A nanobody against a Paenibacillus DUF6188 family protein

The target was a DUF6188 family protein from Paenibacillus: MQRNTSNINFVSVIGQKVNEINRMYPILILDDGHLTIECPWRLRKGNRVIVGQPETKIEDKKDKAFLEFEEALVGNTIKDIIHYEDISDLSVAFDGDVYLDLFHDSSWYEGWQLQGPGSFFVVSTPGGGYSHWKED

The starting nanobody, numbered sequentially rather than by an antibody scheme, was: QVQLQESGGGLVQAGGSLRLSCKASGITVSEAMSTWYRQAPGKERELVALIDFDGNSMTVDSVKGRFTISRDNVQNTVYLEMNNLKPEDTAVYYCNAGVLSERKLYWGQGTQVTVSS

Modelled complex:
């Protein structure tokens, strides 16, 4: 079943490298920008789940979970981004057949924020909508 | 009209401290995600610190423990407190603010920080 994708132009973010990860939400720190994740997520290689957000909520598993997350993503490069406009799920493809899926799940909170080069800024808004700033 | 104005930069000896301010007008910083970036001559702009819509903050590893971002909602100002400064911190520092209701990302003009050895 095909989902509708938005018309957001992600060209300026494609090619960005993940320089470091802050575990707070987590936050991916890019060459020029960031992806802040305040919603459920999973990391895949192909169609196999490597690690997901639930593992980071379990005290004796969280360090290993974050290490797996960091090992797959730090130094990796964004190859594509798919934004599903129906509820603002986001799928970010990286080198090595690695994918990060974000699931907007809140009627009260933002789900994710993506800042890129220039004035690029996209936010998934409460309820599953989104706001984006176009390059001037 | 929205404006972000940085101040507090200058020349300081290594090991010293500075506090940068990003005063906002035309928007409310409590409703924004705010970020400090820096750009050294001949280098790409790099993220230093951010404070999210909920007021939670982070700094990148290269300045962790030395820099702190904070927000004063009464003064409508975002701060970057910089301690134990090093020559490699020399750069122009820029703040930005992203406001959902405005659908815009606003940038300041930058303030120069120069750390002498």
């Amino acid at each position: 079943m095909q989902r509708n994708t938005s018309n957001i132009n992600f060209v300026s973010v494609i090619g960005q490298k993940v320089n470091e990860i802050n575990r707070m939400y987590p936050i991916l720190i890019l060459d020029d920008g960031h992806l802040t994740i305040e919603c459920p997520w999973r990391l895949r290689k192909g169609n196999r789940v490597i690690v997901g957000q639930p593992e980071t909520k379990i005290e004796d598993k969280k360090d290993k979970a974050f290490l797996e997350f960091e090992e797959a993503l730090v130094g990796n490069t964004i190859k594509d981004i798919i934004h599903y406009e129906d509820i603002s799920d986001l799928s970010v493809a990286f080198d090595g057949d690695v994918y990060l899926d974000l699931f907007h799940d809140s009627s009260w909170y933002e789900g994710w924020q993506l800042q890129g080069p220039g004035s690029f800024f996209v936010v998934s808004t409460p309820g599953g909508g989104y706001s984006h700033w176009k390059e001037d | 009209q929205v404006q972000l104005q940085e101040s507090g930069g200058g020349l300081v000896q290594a090991g010293g401290s500075l506090r940068l301010s990003c005063k906002a007008s035309g928007i409310t910083v409590s409703e924004a995600m705010s970020t400090w970036y820096r750009q050294a001559p001949g280098k790409e702009r790099e993220l230093v610190a951010l404070i999210d819509f909920d007021g939670n903050s982070m700094t990148v590893d290269s300045v962790k423990g030395r820099f702190t971002i904070s927000r004063d909602n009464v003064q409508n100002t975002v701060y970057l407190e910089m301690n134990n400064l090093k020559p490699e911190d020399t750069a122009v520092y820029y703040c930005n603010a992203g406001v959902l209701s405005e659908r815009k990302l606003y940038w300041g003009q930058g303030t120069q920080v120069t750390v002498s050895s």

All structures and outcomes described here were computed, and none was measured in an experiment.

The first change, G98L, replaced a glycine in the binder's CDR3 loop that only grazed target F121. Compared with the starting design, its predicted binding was better, and it became the reference, the design on which further changes were built. The leucine rested against F121, probably covering a nonpolar surface that glycine could not. Binder R103 also gained hydrogen bonds to the target backbone at H132 and K134, while binder M33, Y37 and F53 lost some packing.

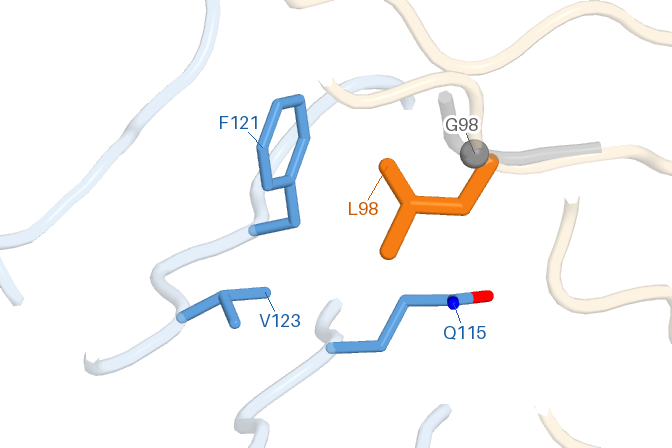
G98L beside target Q115, F121 and V123, with the old residue gray, the new one orange and the target blue. These views use one predicted model apiece and draw its polar contacts as dashes; the text goes by what most predictions agree on, which may be fewer bonds.

Next came T35I+N56Y. Binder T35, in CDR1, had brushed target Q115, while N56, in CDR2, had lain against target Y25 and hydrogen-bonded to it. The pair badly hurt predicted binding and was dropped. The binder could not be placed reliably, so there were no new contacts to interpret, and either change could have been responsible.

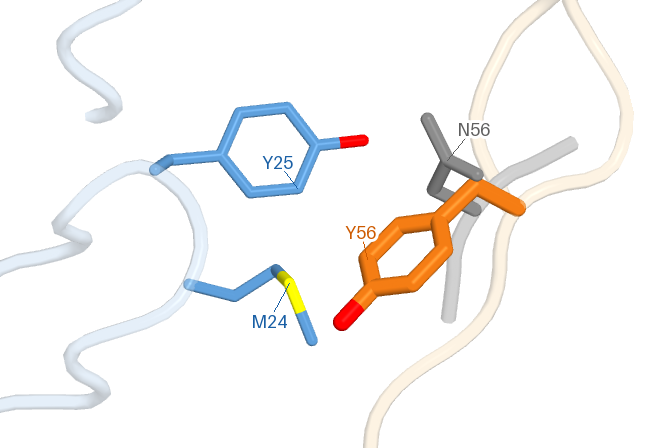
N56Y with target M24 and Y25.

L105V shortened a CDR3 leucine that lay against target Q115 and S119. Built into the reference, it tightened modelled binding and was kept. The valine touched target S119 and F121, and binder L100 also reached F121. A side chain that branches close to the backbone may have fitted better around that aromatic ring.

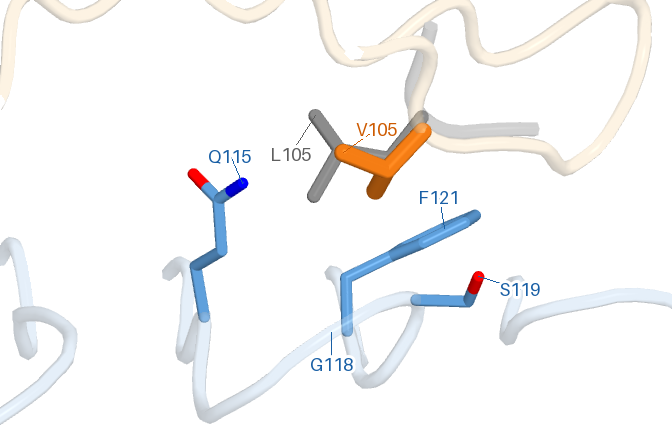
L105V with target Q115, G118, S119 and F121.

D54Y replaced a CDR2 aspartate that sat near the like charges of target E38 and E110. With this change, predicted recognition stayed about the same, and the reference kept D54. The tyrosine leaned on target Y109 and hydrogen-bonded to the side chain and backbone of E110. These contacts looked favorable and did not explain the absence of a gain.

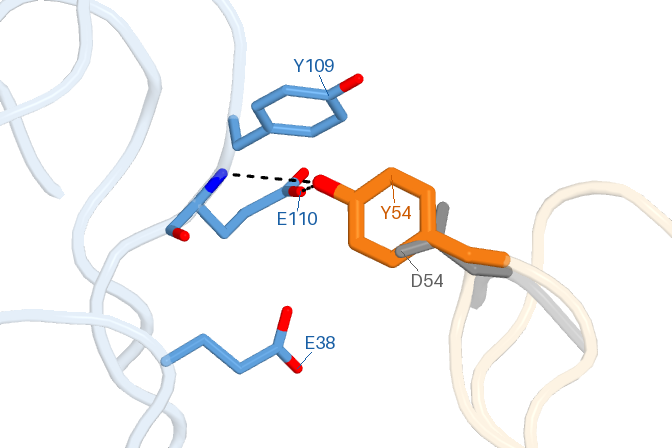
D54Y with target E38, Y109 and E110.

K104R altered a CDR3 lysine that formed a salt bridge with target D136. Its computed binding was judged about equal to that of the reference, which was retained. The arginine only skimmed target F121, K134 and D136, suggesting that the salt bridge had contributed little.

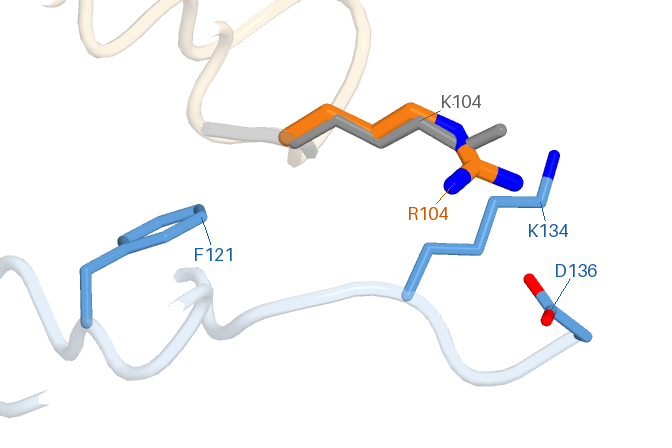
K104R with target F121, K134 and D136.

In F53Q+L100F, the old CDR2 phenylalanine had scarcely reached target Q113, whereas the CDR3 leucine had covered target F121 and V123. The changes greatly harmed predicted binding and were discarded. Binder Q53 found no lasting partner, and F100 lay against target E110 and Q113. Trading nonpolar neighbors for polar ones may have outweighed new contacts by binder R45 and L98, although this variant could not separate the two changes.

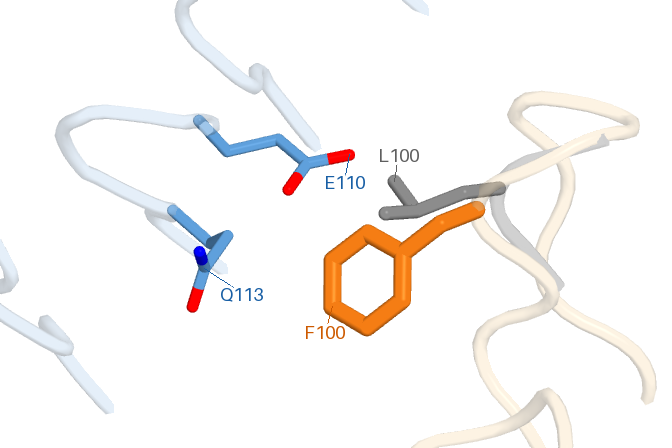
L100F with target E110 and Q113, the old binder superimposed on the new pose.

L98V shortened the CDR3 leucine resting on target F121. Introduced into the reference, it sharply loosened modelled binding, so L98 stayed. The valine still touched F121 and added target W133, while binder N96 gained a hydrogen bond to target Q115. The contacts did not account for the loss, though leucine's reach or shape may have mattered.

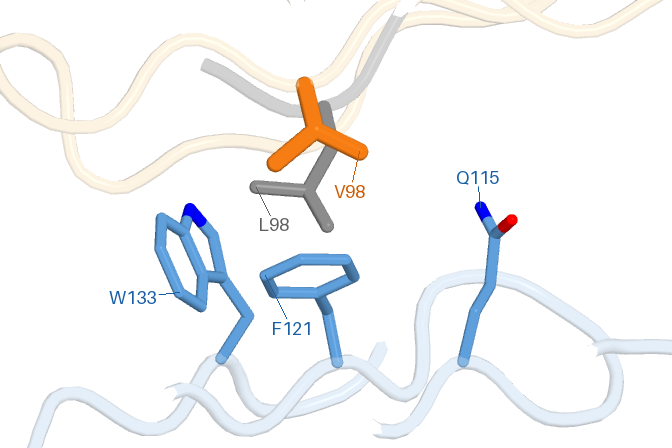
L98V with target Q115, F121 and W133.

T35I+L98V changed both the threonine at the edge of target Q115 and the leucine on target F121. Once both were made, predicted recognition deteriorated severely, and neither was kept. Binder I35 only grazed target H34 and Q115, V98 still met F121, and binder N56 lost its hydrogen bond to target Y25. Since L98V had been very costly alone, it was probably enough to explain this result.

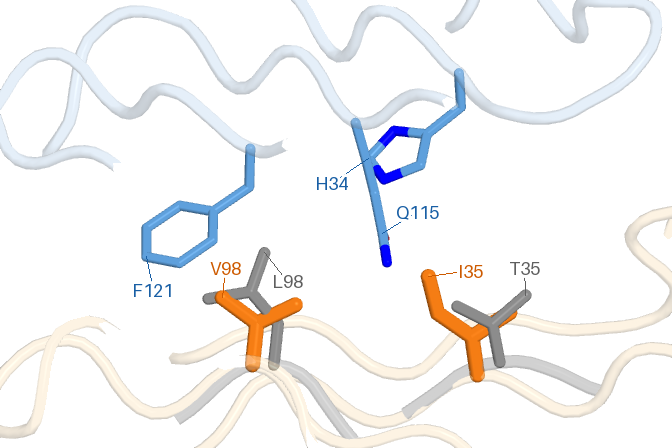
T35I+L98V with target H34, Q115 and F121.

M33E+N56M+L100Y altered all three binding loops. Binder M33 had contacted target H34 and Q113, N56 had bonded to target Y25, and L100 had covered target F121 and V123. Against the reference, predicted binding was judged worse, and the variant was set aside. E33 hydrogen-bonded to H34 and Q113, M56 lay on target M24 and Y25 without the hydrogen bond, and Y100 kept V123 but exchanged F121 for Q113. The new polar bonds perhaps did not repay what was lost, but no single change could be blamed.

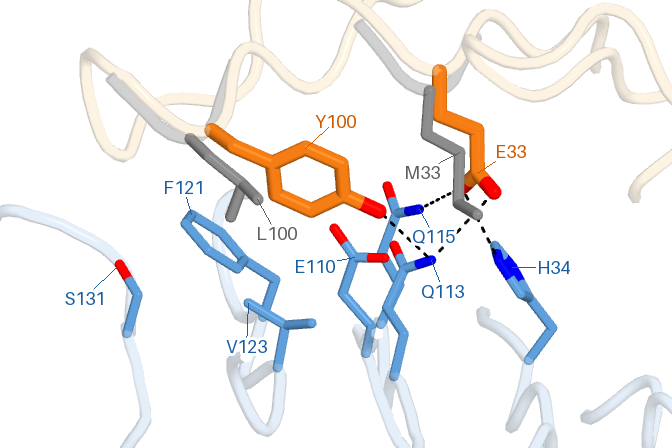
M33E+L100Y with target H34, Q113, F121, V123 and their neighbors.

Then came M33I+F53R+K104R. The methionine had touched target H34 and Q113, the phenylalanine had brushed Q113, and the lysine had paired with target D136. Together the changes helped predicted binding, and this variant became the reference. Binder R53 formed a salt bridge with target E110, R104 maintained the one with D136, and I33 hardly reached Q113. Binder N96 and L98 gained contact with target Q115, while V105 left target F121. A positive charge in the acidic CDR2 plausibly suited the target glutamates opposite, but F53R was never tested alone.

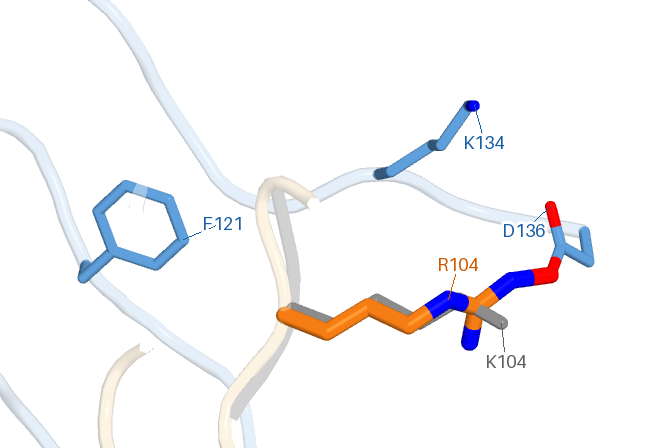
K104R beside target F121, K134 and D136.

L98I exchanged the leucine lying on target Q115 and F121 for its isomer. Placed in the reference, it greatly weakened computed binding and was dropped. Isoleucine touched the same residues, and binder Y37 gained a hydrogen bond to Q115, so the contacts offered no explanation. Both isoleucine and valine branch at the beta carbon, which this position may have accommodated poorly.

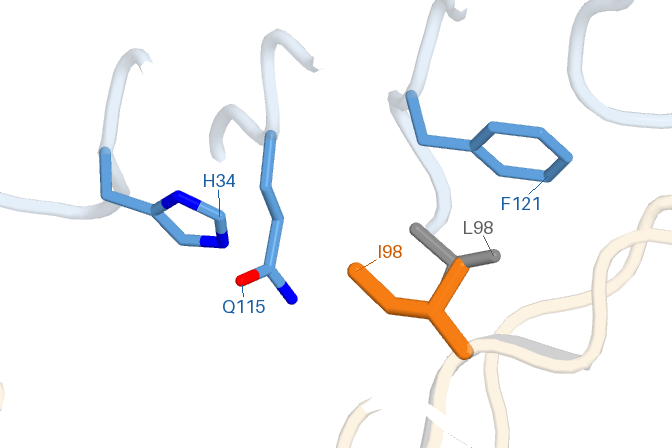
L98I with target H34, Q115 and F121.

N56G+S57R+L98F replaced the asparagine that contacted target M24 and bonded to Y25, a CDR2 serine that grazed M24, and the leucine on target Q115 and F121. With these changes, predicted recognition fell steeply, and the reference stood. No dependable model of the complex emerged. Removing the asparagine's bond or crowding position 98 with a ring might have contributed, but the cause remained unresolved.

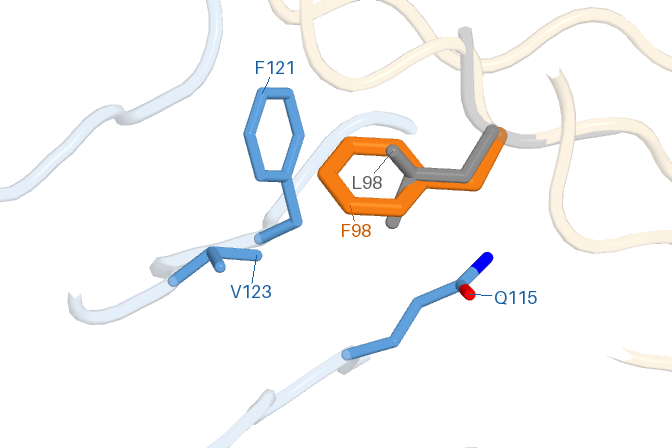
L98F with target Q115, F121 and V123, the variant superimposed on the earlier design's pose.

L100A+R103Y changed two CDR3 residues. The leucine had covered target F121 and V123, and the arginine had hydrogen-bonded to the target backbone at H132 and K134. Compared with the reference, predicted binding was far worse, and the pair was rejected. The binder shifted, leaving A100 just within reach of target E110 and Y103 against target T125 and S131. Binder L50, N56 and N96 lost contacts too, suggesting that one or both of the replaced residues had helped hold the whole nanobody in position.

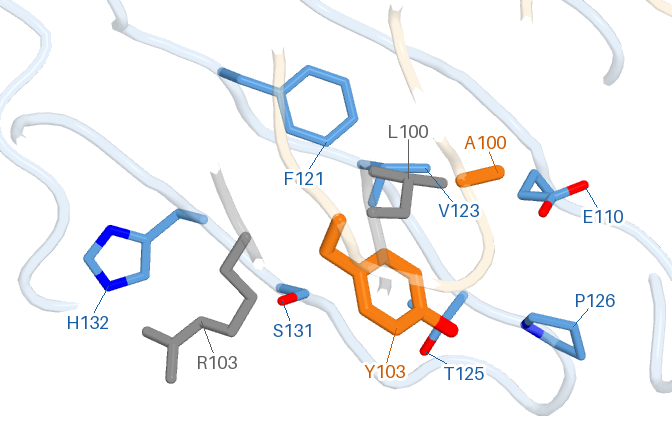
L100A+R103Y with target E110, F121, V123, T125, S131 and H132.

I33W+V105I enlarged a CDR1 isoleucine that skimmed target Q113 and a CDR3 valine that rested on target S119. The pair helped modelled binding and was carried into the reference. Binder W33 lay against target E110 and Q113, and I105 spanned target Q115, S119 and F121, although binder N96 lost its bond to Q115. The larger side chains probably filled the interface more fully, but their separate contributions were unknown.

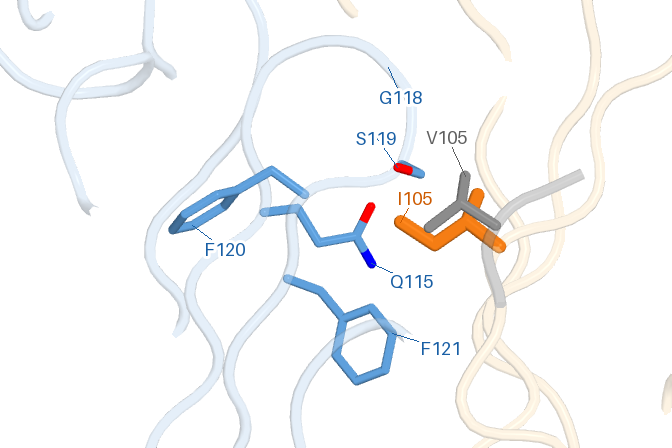
V105I with target Q115, G118, S119, F120 and F121.

L100F, this time alone, replaced the leucine that now touched target F121, V123 and S131. Built into the reference, it severely loosened predicted binding and was not kept. The ring held on to V123 but met target E110 in place of F121 and S131. Binder W33 left E110 for target Y25 and T36, L50 lost target H34, and N56 lost its bond to Y25. The ring therefore seemed to disturb its neighbors as well as giving up F121.

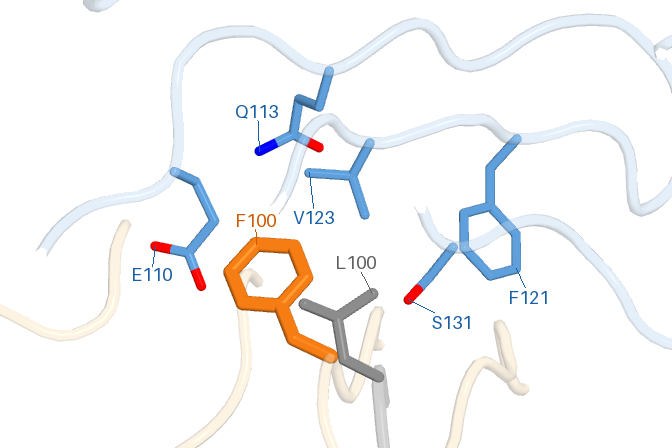
L100F with target E110, Q113, F121, V123 and S131.

The best design overall carried M33W+F53R+G98L+K104R+L105I. It was predicted to bind far better than the start, with a confidently modelled interface.

Its sequence was: QVQLQESGGGLVQAGGSLRLSCKASGITVSEAWSTWYRQAPGKERELVALIDRDGNSMTVDSVKGRFTISRDNVQNTVYLEMNNLKPEDTAVYYCNALVLSERRIYWGQGTQVTVSS

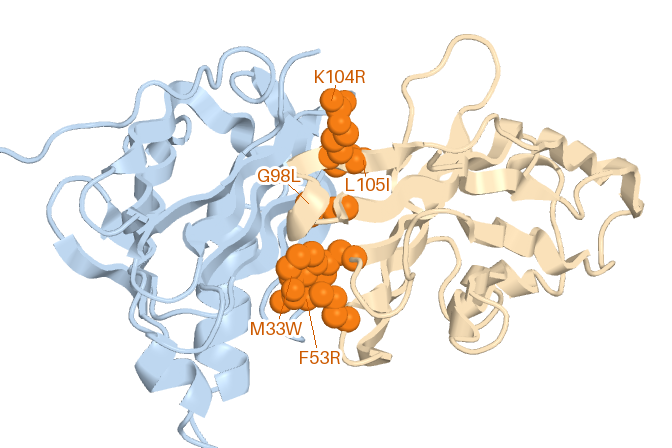
The final complex, with the target pale blue, the binder pale orange and the side chains that differ from the start as orange spheres.

The predictions favored a binder whose CDR3 laid aliphatic side chains around target F121 and V123: leucine at 98 and 100, and isoleucine or valine at 105. Beside them, binder R103 held the target backbone at H132 and K134. Tryptophan at binder position 33 and arginine at 53 appeared to suit the surface around target E110 and Q113, though each arrived with other changes. Polar D52 and N56 on the binder bonded to target Y25, nonpolar L47, L50 and M58 covered the region of target I29 and H34, and framework R45 paired with target D32.

The predictions disfavored beta-branched residues at binder position 98 and phenylalanine at 100, even though these were chemically modest swaps. Every variant that replaced binder T35, N56, L100 or R103 also fared worse, but of these only L100 was changed in isolation. Tyrosine at 54 or arginine at 104 made little predicted difference alone, so side-chain shape around target F121 appeared to matter more than those polar contacts.